Designing a helical minibinder against a SnoaL-like domain

The target is a SnoaL-like domain-containing protein from Pseudomonadota. Its site poses a mixed chemical problem: a greasy, partly aromatic patch lies beside acidic and basic side chains and a polar loop. A binder has to cover the first without leaving the charges around it unanswered. Structures and outcomes alike were computed, not measured; the effects described here are likely, but remain unverified model predictions.

Target sequence: MTPGVFRDLSERLTQAFVKGDFDLYRQIMVLPVRIEPRDGKPYTMETETELNQDFELYHKVTRLHGITDIYREILDIAEPGEDGTVAVTCLVHMLRQAGRAVDPFRAAFHFRETPDGWRLFRVQSSLGHINWTLGQGGIEDGSFT
Starting binder: MTEKEIKREIMRAVKKLELYVVNIQYFLKEYPDDISPELKKEIEKFIKEMDEKFEKIKELLKQ

The binder is a minibinder whose helix 1 supplies most of the modelled contacts. Its Leu19, Val22 and Tyr26 cover the target's Leu57, Val61, Leu64 and Thr133, while Lys29 pairs with the target's Asp54. From the loop after that helix, Asp34 pairs with the target's Lys41, and from helix 2, Asp51 pairs with Lys60. Each round altered the best design so far, and substitutions were carried forward only when the altered design ranked better.

Round 1 tested Y26H, in the middle of helix 1. The design was less likely to bind, by the model. Tyr26 had rested against the target's Leu57, His129, Trp132 and Thr133. The histidine variant had no reliably placed interface, so its contacts cannot explain the result; histidine's smaller, more polar ring may suit this greasy pocket less well.

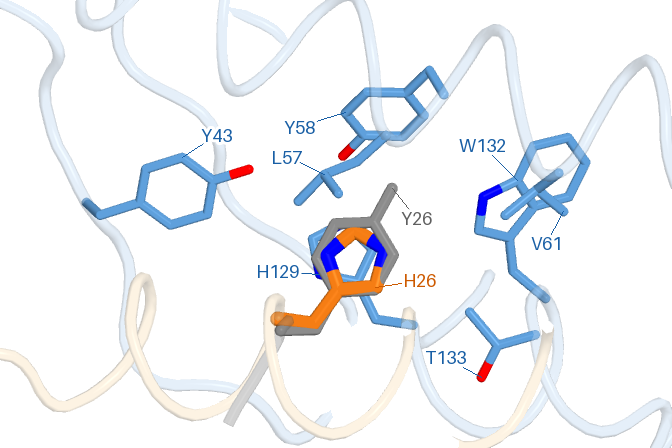
Y26H, with the old side chain in gray, the new one in orange and target residues in blue, including Leu57, His129, Trp132 and Thr133. Each close-up shows one of several predicted models, with close polar atoms joined by dashes; a bond that most other predictions lack is treated as absent in the text.

Round 2 combined N23F with Y26I, one helical turn apart. The pair was predicted to be severely damaging. Asn23 had hydrogen-bonded to the target's Thr133, and Tyr26 had filled the neighbouring pocket. The model gave no dependable pose for the variant, so the loss cannot be assigned to either substitution. Both replacements are apolar, which suggests that greasiness alone is not enough here.

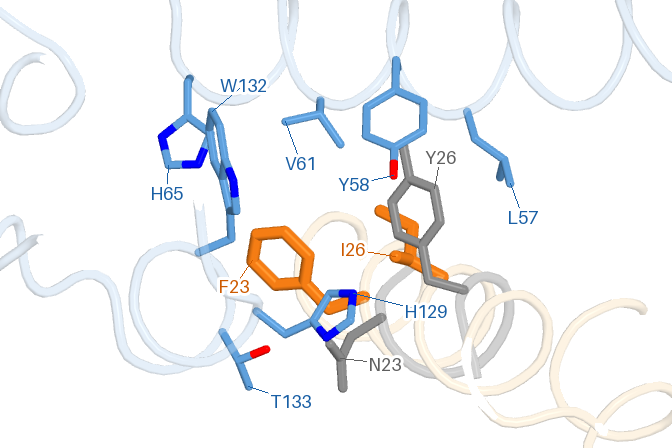
N23F and Y26I beside the target's Leu57, His129, Trp132 and Thr133.

Round 3 paired Y20H with N23E, both on helix 1. The predicted binding was about unchanged, and the best design so far stayed in place. His20 kept only a marginal contact with the target's Leu134, and Glu23 exchanged the Thr133 hydrogen bond for contact with Ile130. Elsewhere, the binder's Glu18 gained a salt bridge with Arg63, which may have offset some of the loss.

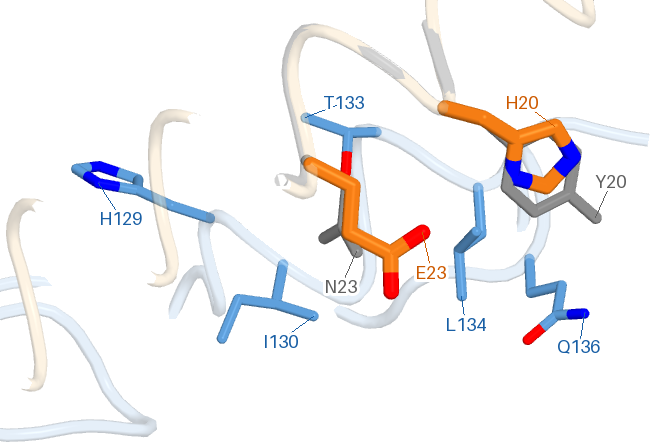
Y20H and N23E near the target's Ile130, Thr133 and Leu134.

Round 4 brought together K29R on helix 1 and D51A on helix 2. The modelled interaction became much weaker. Before the change, Lys29 paired with the target's Asp54 and Asp51 with its Lys60. Alanine cannot form the second salt bridge, a plausible contributor, but the variant's placement was too uncertain to separate the two effects.

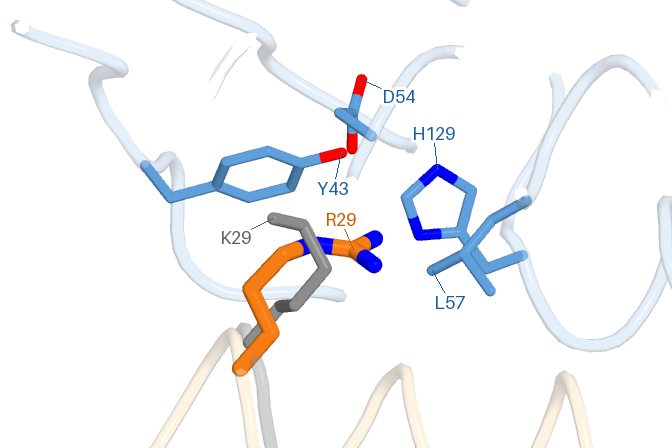
K29R, laid onto the earlier design's pose, with the target's Tyr43, Asp54, Leu57 and His129.

Round 5 joined Y26K to Y31F, nearer the end of helix 1. The result was expected to be a weaker binder. Tyr26 had served the apolar pocket, and Tyr31 had lain against the target's Lys41. No trustworthy pose emerged to show what replaced those contacts. A charged lysine in a largely greasy pocket is one likely problem, though the share due to Y31F is unknown.

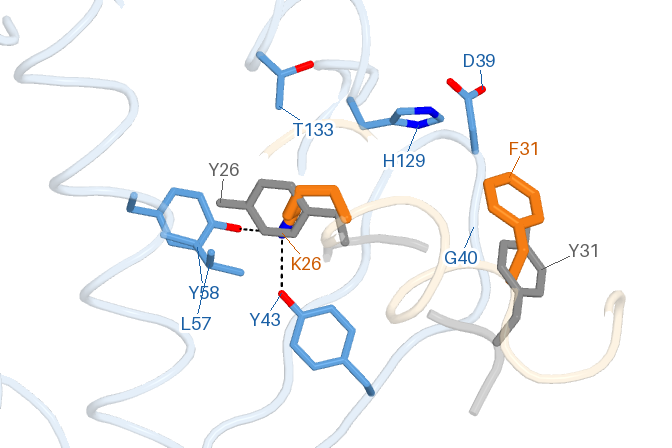
Y26K and Y31F around the target's Gly40, Tyr43, Leu57 and His129.

Round 6 made a single substitution, D51W, on helix 2. It was predicted to be strongly damaging. Asp51 had formed a salt bridge with the target's Lys60; neutral tryptophan cannot do so, and its bulk may also be hard to accommodate. The model could not place the variant confidently, so the new contacts remain unknown.

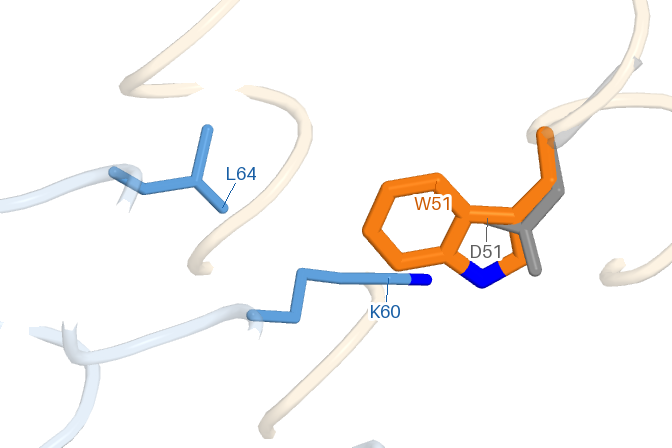
D51W, laid onto the earlier design's pose, near the target's Lys60 and Leu64.

Round 7 tried E30N, close to the target's loop. The modelled interface deteriorated. Glu30 had touched the target's Tyr43 and hydrogen-bonded to His129. Asn30 instead contacted Gly40 and hydrogen-bonded to Asp39, while the binder's own backbone at this position bonded to Lys41's backbone. The shorter, polar side chain perhaps traded useful coverage for loop contacts that did not make up for it.

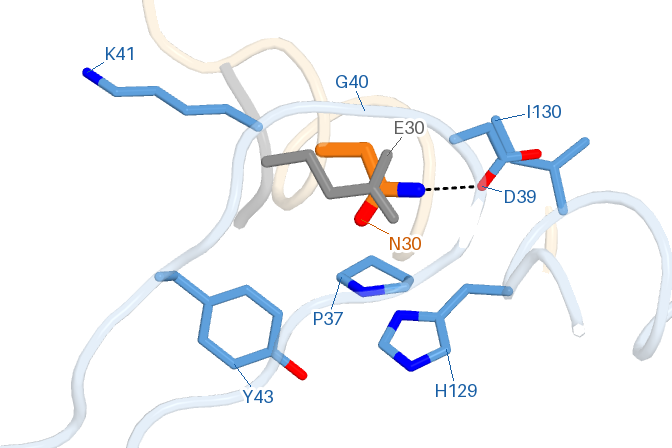
E30N by the target's Asp39, Gly40, Tyr43 and His129.

Round 8 introduced E18F and N23S, on helix 1. By the model, this version was less likely to bind. Phe18 still lay against the target's Leu64 but no longer touched Lys60, and Ser23 had only faint contact with Ile130 and Thr133. Serine's small size may explain the thinner contact at position 23, but the two effects cannot be separated.

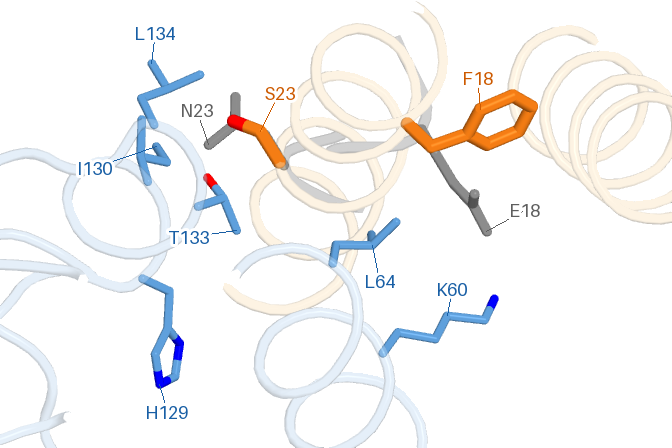
E18F and N23S with the target's Lys60, Leu64, Ile130 and Thr133.

Round 9 changed Lys29 alone, through K29Q. The predicted interaction weakened. Gln29 still touched the target's Tyr43 and hydrogen-bonded to both Tyr43 and Asp54, but being neutral it could not keep the salt bridge with Asp54. Losing that charge pairing without gaining broader contact is a reasonable explanation.

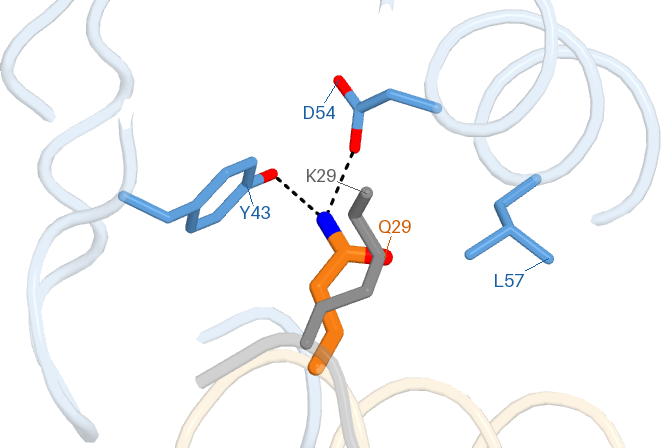
K29Q beside the target's Tyr43, Asp54 and Leu57.

Round 10 tested E30M, again at the loop-facing position. It was predicted to be advantageous, and Met30 was carried forward. Glu30's hydrogen bond to the target's His129 disappeared, but methionine touched Pro37, Gly40, Tyr43 and His129. Its long, uncharged side chain probably suits this mixed surface by covering more of it.

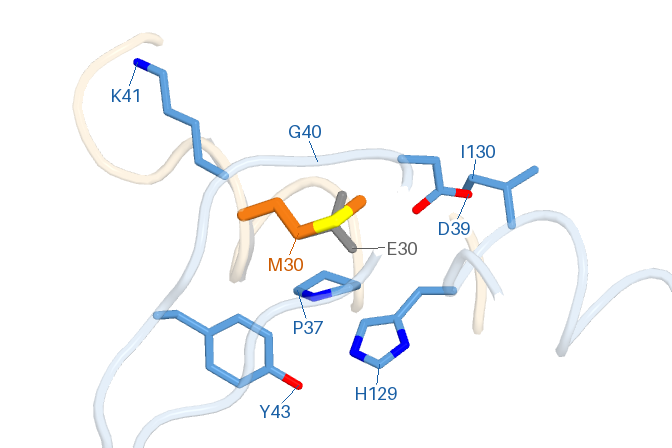
E30M among the target's Pro37, Gly40, Tyr43 and His129.

Round 11 replaced the new methionine through M30R. The modelled interface deteriorated sharply, so Met30 stayed. Arg30 formed a salt bridge with the target's Asp39 and still touched Gly40 and Tyr43, but contact with Pro37 and His129 was lost. The added charge pair evidently did not compensate in the model, perhaps because a charged group is less at ease against the apolar parts of this surface.

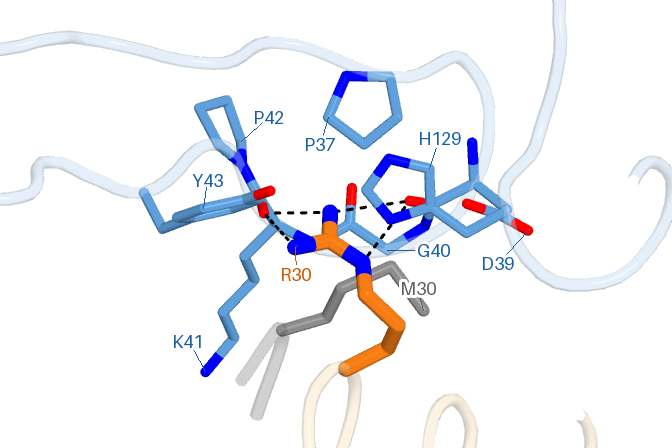
M30R with the target's Pro37, Asp39, Gly40, Tyr43 and His129.

Round 12 combined Y26W with K29I, neighbours along one face of helix 1. The design was expected to be a stronger binder, and both substitutions were kept. Trp26 reached the target's Leu57, Tyr58, Val61, His129, Trp132 and Thr133 and hydrogen-bonded to Asp54. Ile29 gave up the salt bridge with Asp54 but still touched Tyr43. Tryptophan's larger aromatic surface may account for much of the gain, although Ile29's share was not isolated.

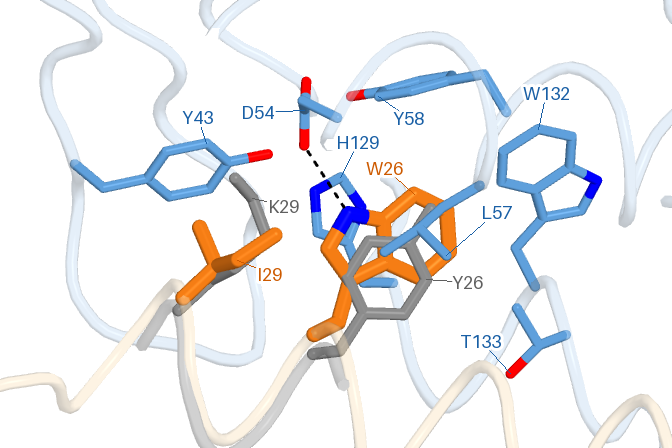
Y26W and K29I alongside the target's Tyr43, Asp54, Leu57, Tyr58 and Trp132.

Round 13 put E18R next to L19E on helix 1. The modelled interaction got weaker. Glu18 had paired with the target's Arg63, whereas Arg18 placed like charge near it. Leu19 had covered Val61, Leu64, His65 and Thr133; Glu19 retained only a hydrogen bond to His65. Charge repulsion and lost apolar cover both fit the result, in unknown proportions.

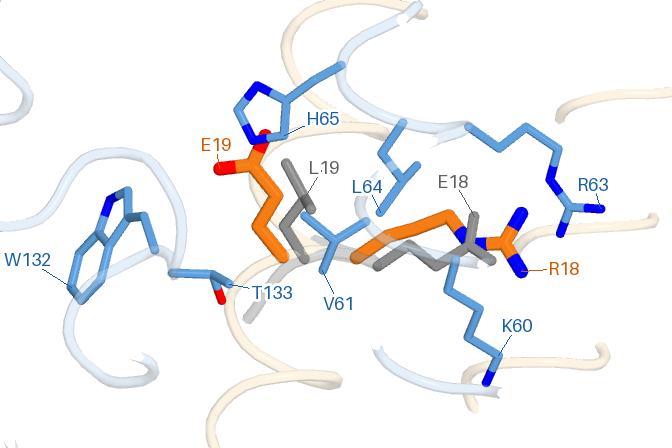
E18R and L19E near the target's Arg63, Leu64, His65 and Thr133.

Round 14 coupled N23H on helix 1 with P32K in the following loop. The pair was predicted to be advantageous and was carried forward. His23 kept the hydrogen bond to the target's Thr133 and gained contact with Leu134. Lys32 formed a salt bridge with Glu50, where Pro32 had made no steady contact. That new charge pairing is a plausible benefit, but neither substitution can take sole credit.

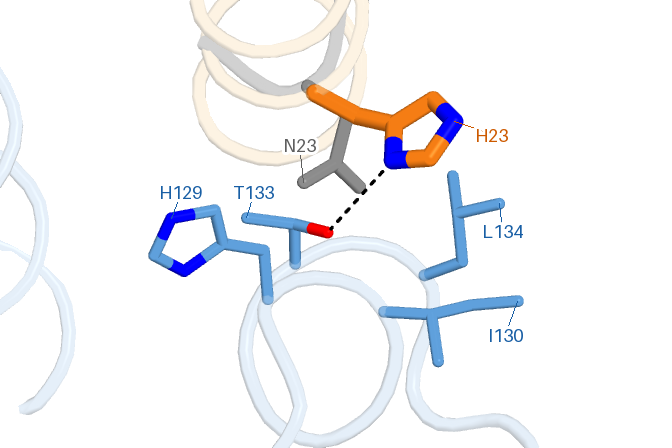
N23H beside the target's His129, Ile130, Thr133 and Leu134.

Round 15 combined V22A with Y31H, both on helix 1. The computed outcome was much weaker binding. Ala22 made only slight contact with the target's Leu57, Lys60, Val61 and Thr133, all of which Val22 had covered. His31 still touched Lys41 but lost the hydrogen bond to its backbone. Alanine's smaller side chain may have left the apolar surface poorly covered, though Y31H could also have contributed.

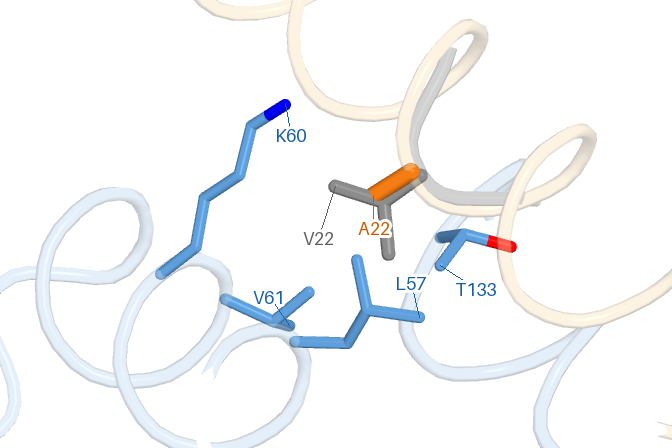
V22A against the target's Leu57, Lys60, Val61 and Thr133.

Round 16 tried M1L, at the binder's loose start, with Y20K on helix 1. Together they were predicted to be tolerated, with almost no net change, and were not carried forward. Residue 1 had no steady target contact before or after. Lys20 still lay against the target's Leu134, perhaps through the apolar part of its long side chain.

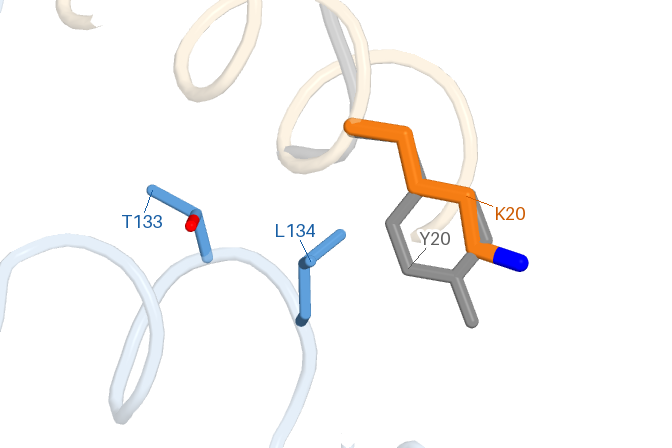
Y20K next to the target's Thr133 and Leu134.

Round 17 paired Y20R with H23G. The model again saw little difference, and the best design so far remained unchanged. Arg20 touched the target's Leu134 and hydrogen-bonded to its backbone. Gly23, lacking a side chain, lost His23's hydrogen bond to Thr133 and kept only faint contacts. The new bond at position 20 may have balanced that loss.

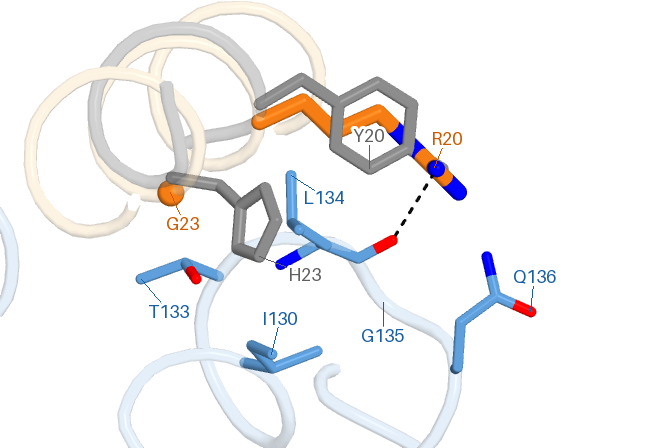
Y20R and H23G around the target's Ile130, Thr133 and Leu134.

Round 18 joined Y20R to M30L. This combination was predicted to be highly damaging and was not adopted. Arg20 kept its contact with the target's Leu134. Leu30 touched Gly40, Lys41 and Tyr43, but not His129, which Met30 had reached. Leucine's shorter side chain may cover this area less well, yet the contacts alone do not clearly explain so large a drop.

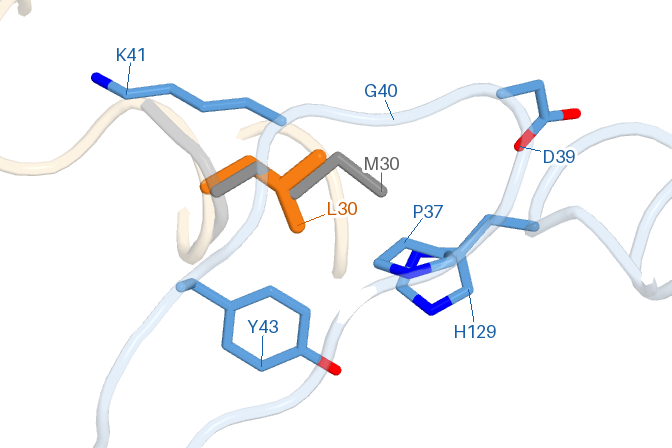
M30L near the target's Gly40, Lys41, Tyr43 and His129.

The best design overall was therefore the one from round 14, carrying N23H, Y26W, K29I, E30M and P32K. It was predicted to be a far stronger binder than the starting design, with a confidently modelled interface.

Final binder: MTEKEIKREIMRAVKKLELYVVHIQWFLIMYKDDISPELKKEIEKFIKEMDEKFEKIKELLKQ

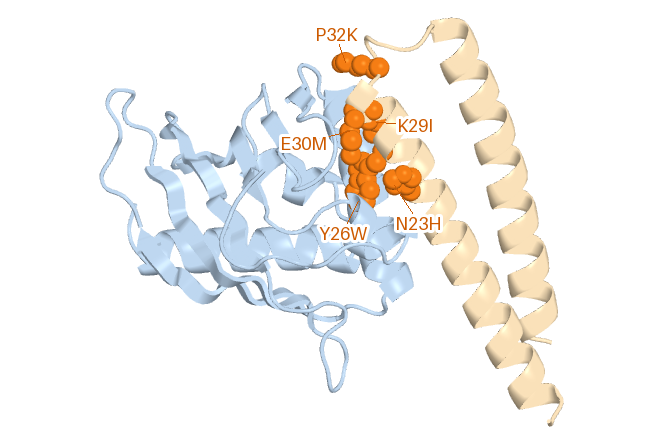
The whole final complex, with the target in pale blue, the binder in pale orange and the side chains that differ from the start as orange spheres.

What this target wants, as far as the predictions go, is a well-filled apolar centre framed by selected charge pairs. Position 26 favors a large aromatic side chain: tryptophan appeared in an improved design, while designs with histidine, lysine or isoleucine there did worse. Leucine at 19 and valine at 22 appear worth keeping, although their replacements were tested only in pairs. At position 30, methionine is favored over glutamate, asparagine and arginine; leucine also fared badly, but only alongside Y20R.

Around that centre, Asp51 should stay available to the target's Lys60, since D51W alone was strongly damaging. Lys32 opposite Glu50 looks promising, but was tested only with N23H. At position 29, glutamine was worse than lysine, while isoleucine was seen only beside Trp26, so its own value is unsettled. Positions 20 and 23 look more forgiving, though not of every combination. The predictions advise against charge or small side chains in the apolar centre, positive charge near Arg63, and trading broad contact for a single new polar bond.